# Side Chains at an Interface: A Helical Minibinder on a Response Regulator

## The surface being covered

The binder covers a patch of its target built from three parts: the start of an early helix with the loop leading into it, a short loop rich in polar and greasy residues, and the beginning of the last helix. Acidic, basic and greasy side chains lie close together there, so neighboring binder positions can face very different chemistry. The target is a response regulator transcription factor from Ferruginibacter, a member of a family of bacterial signaling proteins.

Target sequence: MAKILIVEDTEDILEMLDFIIQRHGHQSSVACCRAELLANLSIITPDLILMDVMLKNEDGRKLCKEVKETNPNIKVILLSASFEKLKTYRENKADDFIEKPFDINTLLAKINKHLS

The binder is a minibinder of 86 residues, which meets the target mainly through its helices 1 and 4.

Starting binder sequence: MRRRLSKKGEIPSSIIYLLESVKKRIEKAGEKSEEKSKEVYEVLVELYKARDSSEKGVKVVEKYRDLFSEETAEILIELIKRYFGK

Nothing here was measured in a laboratory: the structures and the effects of every substitution are computed predictions. Each variant was built from the working design, meaning the best one so far, and replaced it only if it was predicted to be better.

## Met16, Arg23 and Pro101

The first variant was Leu18Phe, in helix 1. It would seem, from the prediction, that this substitution left affinity for the target lower, so the working design stayed. Leu18 had rested against the target's Met16 and Ile104. With Phe18 the model found no dependable placement, perhaps because the larger aromatic ring fit poorly in a space that had suited leucine.

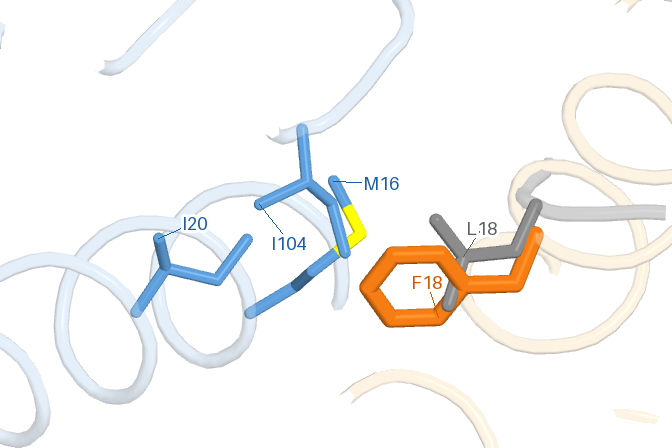
Leu18Phe near the target's Met16, Ile20 and Ile104 (blue), with the old side chain in gray and the new one in orange. The close-ups each come from a single predicted structure, whose polar contacts are dashed; the text goes by what most predictions agree on, which may be fewer bonds.

Next came Glu74Asp, in helix 4. Following this substitution, the complex was predicted to be about equally stable, and the working design was kept. Glu74 had packed against the target's Arg23 and formed a salt bridge with it; Asp74 did both as well. The likely reason for the tie is that the negative charge was preserved. Elsewhere, the binder's Ser21 gained a hydrogen bond to the backbone of the target's Phe102, with no clear benefit.

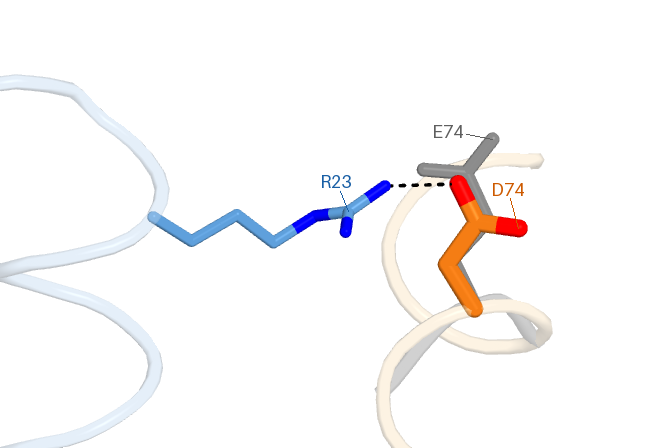
Glu74Asp beside the target's Arg23.

Ser21Ile was tried in helix 1. The modeled complex suggested that it loosened binding compared with the working design, which remained in place. Ser21 had sat against the target's Pro101. No trustworthy pose emerged for Ile21, so its contacts cannot be read; a bulkier side chain may have crowded this spot.

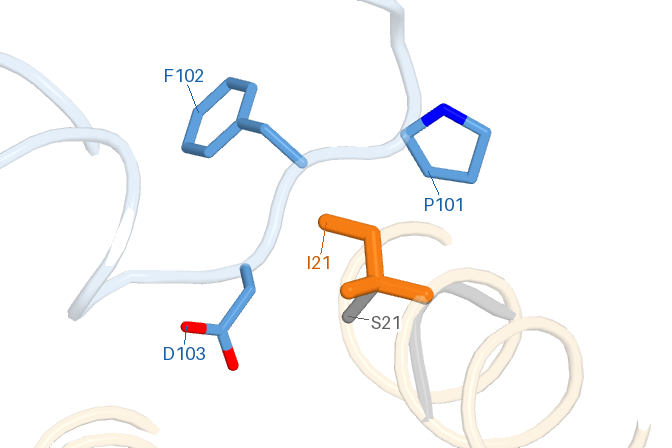
Ser21Ile, laid onto the earlier design's pose, near the target's Pro101, Phe102 and Asp103.

## The Asp12 corner

Ser13Asn/Ser14Ala/Leu79Lys/Tyr83His changed two positions in helix 1 and two in helix 4. The predicted outcome was a destabilized complex, and the variant was set aside. Ser13 had bonded to the target's Asp12 through both its backbone and its side chain, while Ser14 packed on Asp12 and Met16. Leu79 also touched Met16, and Tyr83 formed a hydrogen bond with Glu15. The model was unsure where the variant sat. Placing a charged lysine against greasy Met16 may have hurt, but the four effects cannot be separated.

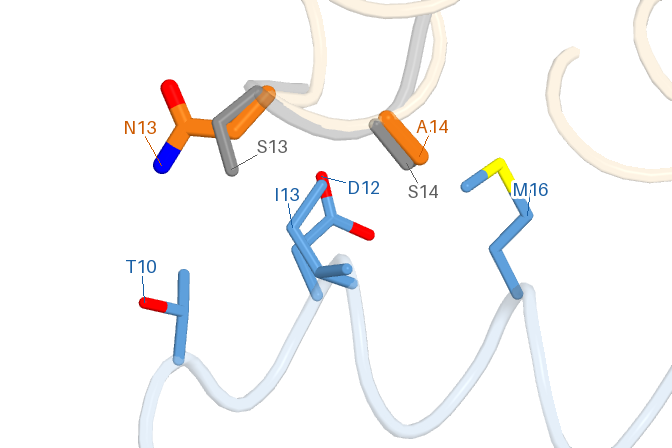
Ser13Asn and Ser14Ala near the target's Thr10, Asp12, Ile13 and Met16.

Ser14Asp then tested one of those positions alone. For this variant, the predicted binding affinity declined, leaving the working design unchanged. Ser14 had been a small, neutral neighbor of the target's Asp12 and Met16. Asp14 brought a negative charge close to Asp12, so repulsion is a plausible cause, although the variant's pose was too uncertain to show it.

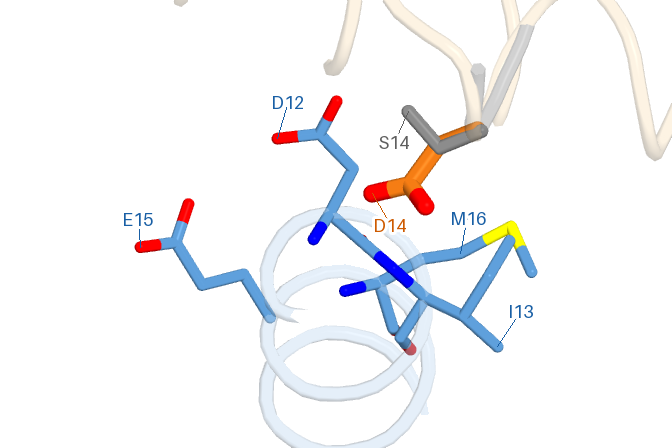
Ser14Asp, laid onto the earlier design's pose, near the target's Asp12, Ile13, Glu15 and Met16.

## The Pro101 edge

Lys24Arg sat farther along helix 1. It would seem that this substitution left predicted affinity about where it was, and it was not carried forward. Lys24 had packed on the target's Pro101. Arg24 instead packed on Glu99, formed a salt bridge with it, and made a side-chain hydrogen bond to the backbone of Pro101. The binder's Arg4 also came to rest on the target's Glu11. These additions look favorable, yet the contacts do not explain why they brought no predicted gain.

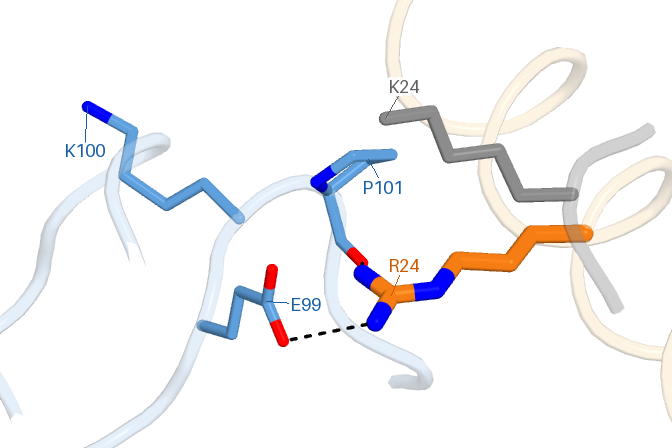
Lys24Arg near the target's Glu99, Lys100 and Pro101.

## From the first loop to helix 4

Leu5Thr/Ser13Gly/Glu78Thr/Leu79Thr spanned the binder's first loop and both main helices. Following these substitutions, the complex was predicted to be less stable, so the variant was dropped. Leu5 had only grazed the target's Thr10 and Asp12. Ser13 held Asp12 by two hydrogen bonds, Glu78 packed on Phe19, and Leu79 on Met16. The new arrangement could not be modeled with confidence. Loss of the serine side chain's bond to Asp12 may have contributed, but no single change can be blamed.

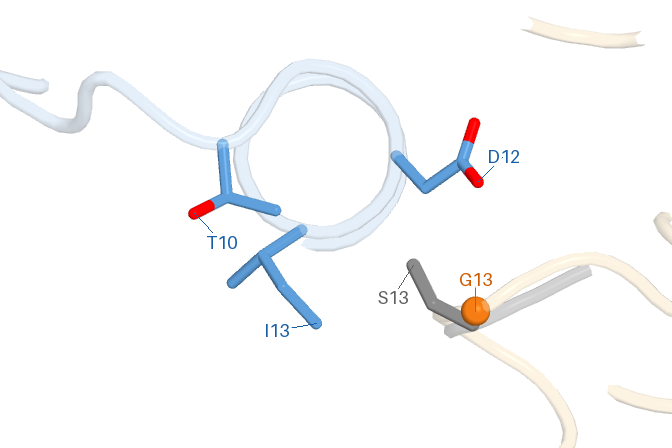
Ser13Gly near the target's Thr10, Asp12 and Ile13.

Leu5Phe/Tyr17Leu/Glu71Lys/Glu74Asp covered the same three regions. The modeled complex suggested looser binding than in the working design, which was retained. Tyr17, in helix 1, had reached the target's Ile13, Met16, Lys100, Pro101 and Phe102. Glu71, in helix 4, bonded to His24 and packed on Ile104; Glu74 held Arg23, and Leu5 made only slight contact with Thr10 and Asp12. No replacement contacts could be read reliably. Losing the aromatic ring at position 17 is one possible cause among several.

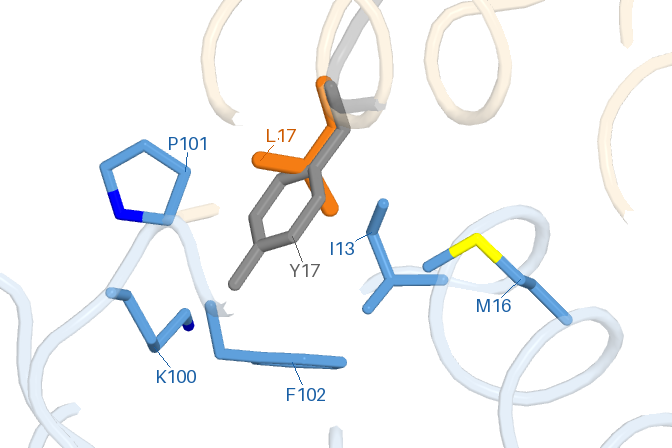
Tyr17Leu, laid onto the earlier design's pose, near the target's Ile13, Met16, Lys100, Pro101 and Phe102.

Leu5Ala/Ser14Lys/Glu20His/Glu71Phe followed. The predicted outcome was again destabilization, with no change to the working design. Leu5 had brushed Thr10 and Asp12, Ser14 had packed on Asp12 and Met16, Glu20 on Pro101, and Glu71 had made its hydrogen bond to His24 and its contact with Ile104. The variant's position on the target was uncertain, so the loss cannot be assigned to any one substitution.

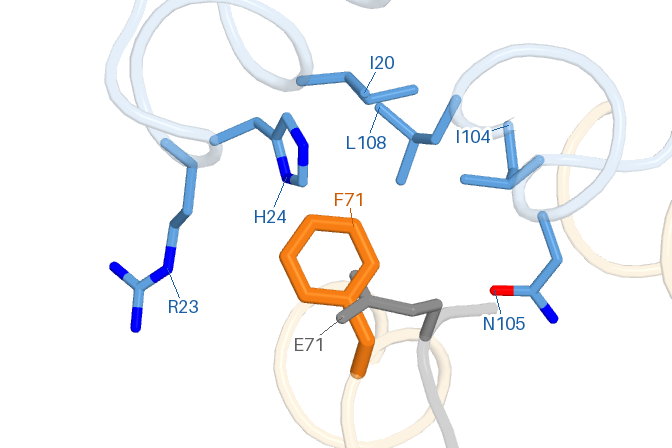
Glu71Phe near the target's Ile20, Arg23, His24, Ile104, Asn105 and Leu108.

## Arg23 and the Phe102 loop

Glu74Ser returned to helix 4. For this variant, predicted binding affinity held roughly steady, and the working design was kept. The salt bridge from Glu74 to the target's Arg23 gave way to a hydrogen bond from Ser74. The binder's Arg82 also gained a salt bridge with the target's Glu15, which may have offset the charge lost at position 74.

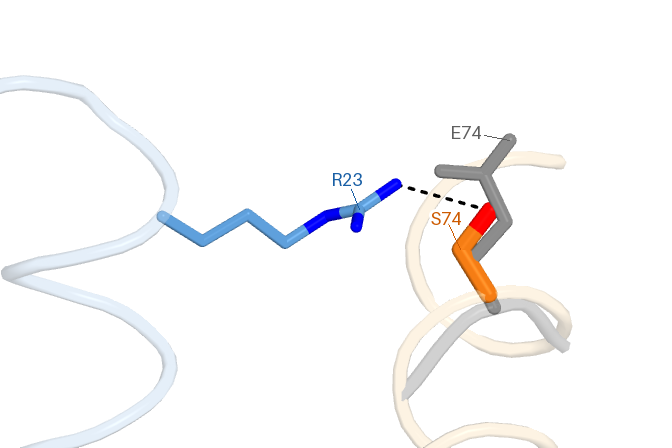
Glu74Ser beside the target's Arg23.

Tyr17Phe changed a central residue of helix 1. It would seem that this substitution left predicted affinity far higher, and it became part of the working design. Phe17 touched the same five target residues as Tyr17: Ile13, Met16, Lys100, Pro101 and Phe102. The ring remained while the polar hydroxyl, which had no hydrogen bond in the model, was gone; that probably suited this largely greasy site. Lys24 also gained a hydrogen bond to the backbone of Pro101.

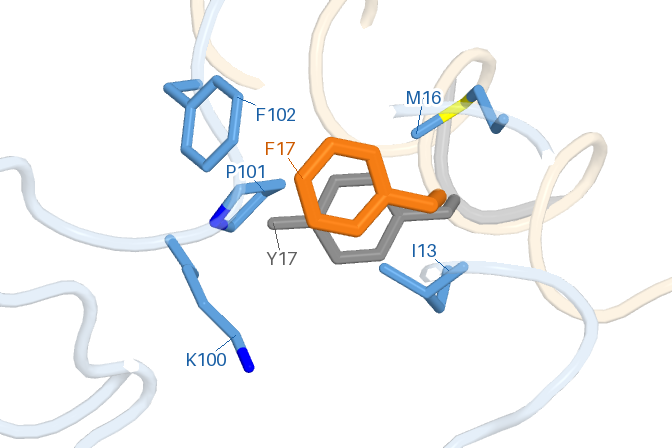
Tyr17Phe near the target's Ile13, Met16, Lys100, Pro101 and Phe102.

## The face of helix 4

Ile75Val was tested on that new background. Following this substitution, the complex was predicted to be more stable, and Val75 was carried forward. Both side chains packed on the target's Phe19, Ile20 and Ile104. Valine is slightly smaller and still greasy, but the unchanged contacts do not explain the gain.

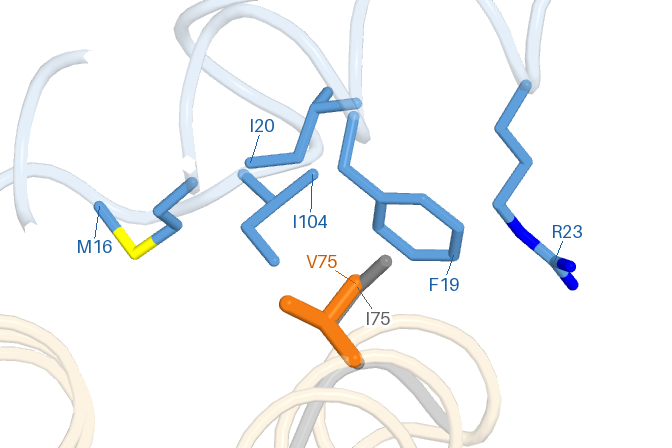
Ile75Val near the target's Met16, Phe19, Ile20, Arg23 and Ile104.

Glu20Arg/Glu71Arg/Glu74Arg/Leu79Ala changed one position in helix 1 and three in helix 4. The modeled complex suggested much looser binding than in the working design, which stayed as it was. Glu20 had packed on Pro101 and Leu79 on Met16. Glu71 now formed a salt bridge with Arg23, bonded to His24, and packed on His24 and Ile104, while Glu74 also held Arg23. The variant had no dependable pose. Two new positive charges near Arg23 probably caused repulsion, though the share of each substitution is unknown.

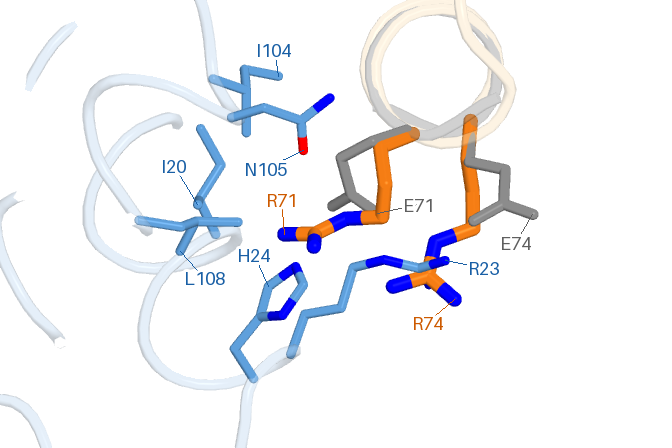
Glu71Arg and Glu74Arg, laid onto the earlier design's pose, near the target's Ile20, Arg23, His24, Ile104, Asn105 and Leu108.

Glu71Phe was then made alone. The predicted outcome was a strongly destabilized complex, and glutamate was retained. Phe71 packed on the target's Ile20, Arg23, Ile104 and Leu108, but the salt bridge to Arg23 and the hydrogen bond to His24 were gone. Greasy contact probably did not repay those polar losses. Lys24's bond to the backbone of Pro101 and Arg82's packing on Phe19 also disappeared.

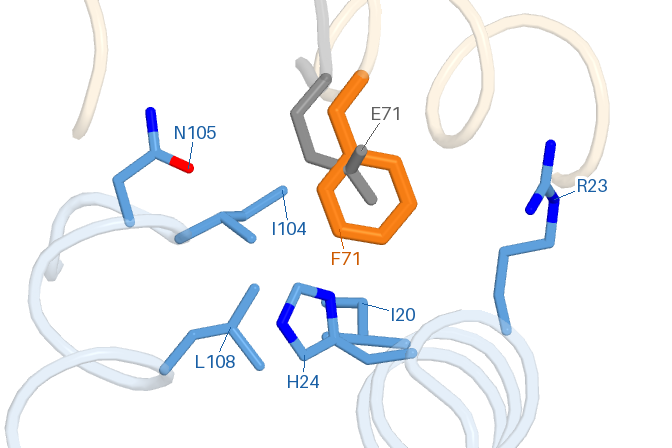
Glu71Phe on the later background, near the target's Ile20, Arg23, His24, Ile104, Asn105 and Leu108.

## Asp12 and the outer positions

Ser13Lys/Asp66Glu/Ser69Asp/Arg82Gly changed helix 1, helix 3, a loop and helix 4. For this variant, predicted binding affinity improved, and all four substitutions were carried forward. Lys13 kept the backbone hydrogen bond to the target's Asp12 and packed on it, in place of the serine side chain's bond. Position 66 had no steady target contact before or after, position 69 only skimmed Asn105, and Gly82 gave up Arg82's contact with Phe19. Attraction between Lys13 and Asp12 may have helped, but the gain belongs to the group.

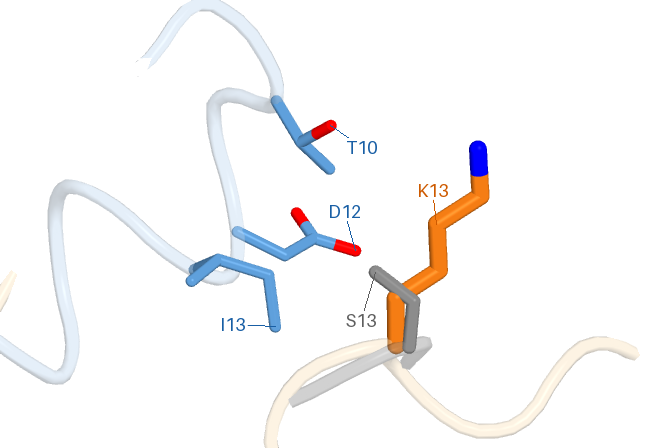
Ser13Lys near the target's Thr10, Asp12 and Ile13.

Ser14Asn revisited the neighboring position. It would seem that this substitution left predicted affinity lower, so Ser14 stayed. Asn14 kept the contacts with Asp12 and Met16, and added packing on Ile13 and a side-chain hydrogen bond to the backbone of Asp12. The contacts therefore do not account for the decline.

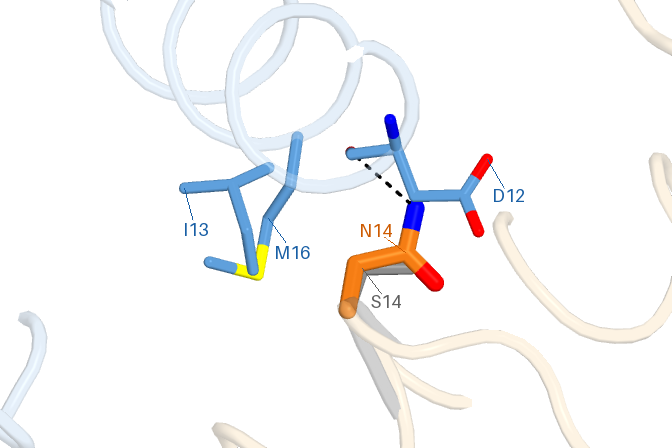
Ser14Asn near the target's Asp12, Ile13 and Met16.

## Back to Arg23 and the Pro101 loop

Glu74Asp was repeated on the updated background. Following it, the complex was predicted to be about equally stable, and Glu74 was kept. Both acids packed on Arg23 and formed the salt bridge, so conserved charge again offers a simple explanation.

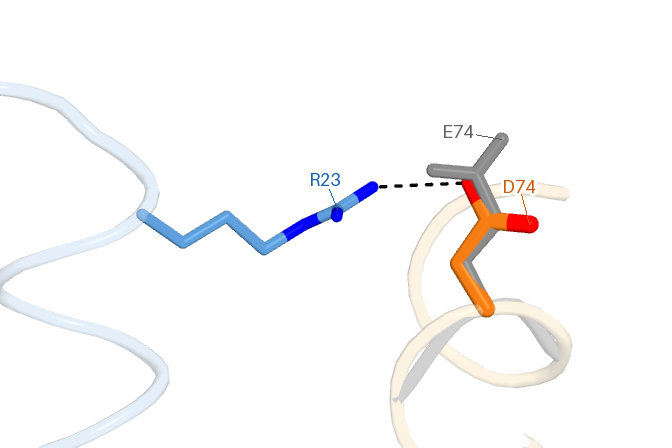
Glu74Asp beside the target's Arg23, on the later background.

Ser21Leu/Lys24Tyr/Asp69Ser/Glu78Tyr altered helix 1, a loop and helix 4. The modeled complex suggested much looser binding than in the working design, and none of the four was adopted. Ser21 had packed on Pro101 and Phe102, and Lys24 had packed on Pro101 while bonding to its backbone. Asp69 lay at the edge of Asn105, and Glu78 rested on Phe19. The variant's placement was unreliable. Added bulk may have crowded the interface, but the substitutions were not tested separately here.

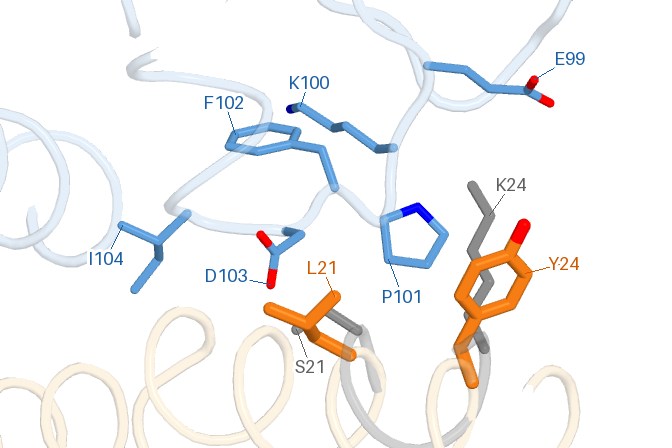
Ser21Leu and Lys24Tyr near the target's Glu99, Lys100, Pro101, Phe102, Asp103 and Ile104.

Arg25Gln, in helix 1, was the last variant. Its predicted outcome left the complex about as stable as before, so Arg25 was retained. Arg25 had no steady target contact, whereas Gln25 packed on Asp103. Ser21 gained hydrogen bonds to the backbones of Phe102 and Asp103, and Asp69 gained one to Asn105. Against that, Ser21 lost its packing on Pro101 and Phe102, and Lys24 its packing on Pro101. The gains and losses may have roughly balanced.

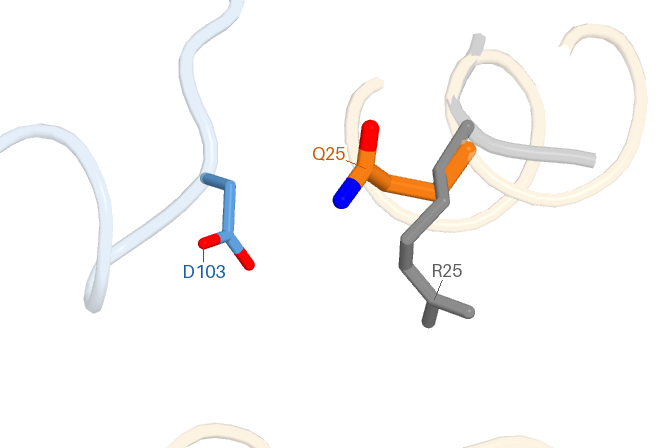
Arg25Gln near the target's Asp103.

The best design overall therefore carried Ser13Lys, Tyr17Phe, Asp66Glu, Ser69Asp, Ile75Val and Arg82Gly. It was predicted to bind far better than the starting design, with a confidently modeled interface.

Final binder sequence: MRRRLSKKGEIPKSIIFLLESVKKRIEKAGEKSEEKSKEVYEVLVELYKARDSSEKGVKVVEKYRELFDEETAEVLIELIKGYFGK

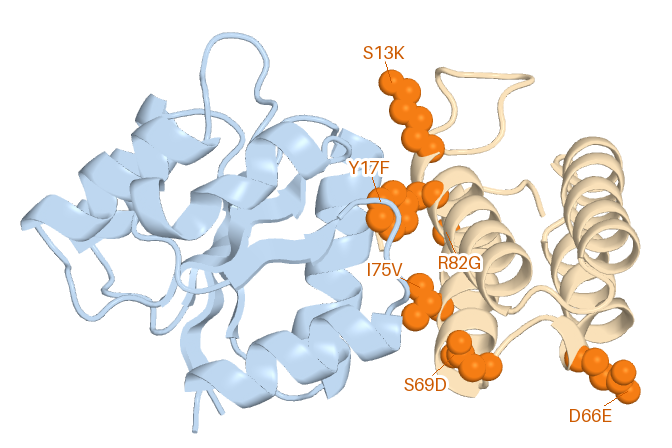
The whole final complex, with the target in pale blue, the binder in pale orange, and side chains that differ from the start as orange spheres.

## What this target wants from a binder

The predictions favored an aromatic, fully greasy side chain at position 17, where phenylalanine met the target's Ile13, Met16, Pro101 and Phe102. They favored leucine over phenylalanine at position 18, and valine over isoleucine at 75, facing Phe19, Ile20 and Ile104.

Near Arg23 and His24, they favored glutamate at position 71; phenylalanine alone was much worse. Position 74 was more tolerant, since aspartate and serine roughly matched glutamate. Arginine at these two positions is best avoided, though it was tested only within a group.

Beside Asp12, serine was favored at position 14: aspartate and asparagine each lowered predicted affinity. Lysine at 13 is promising, but its benefit was never isolated. Along the Pro101 loop, the predictions favored a small serine at 21 over isoleucine, and a basic residue at 24, where lysine and arginine were about equal.

Leu79, Glu20, Glu78 and Tyr83 are sensibly kept, with less certainty, because their replacements were tried only in losing groups. The broader lesson is to match charge and size at each position, and not to assume that extra contacts mean stronger predicted binding.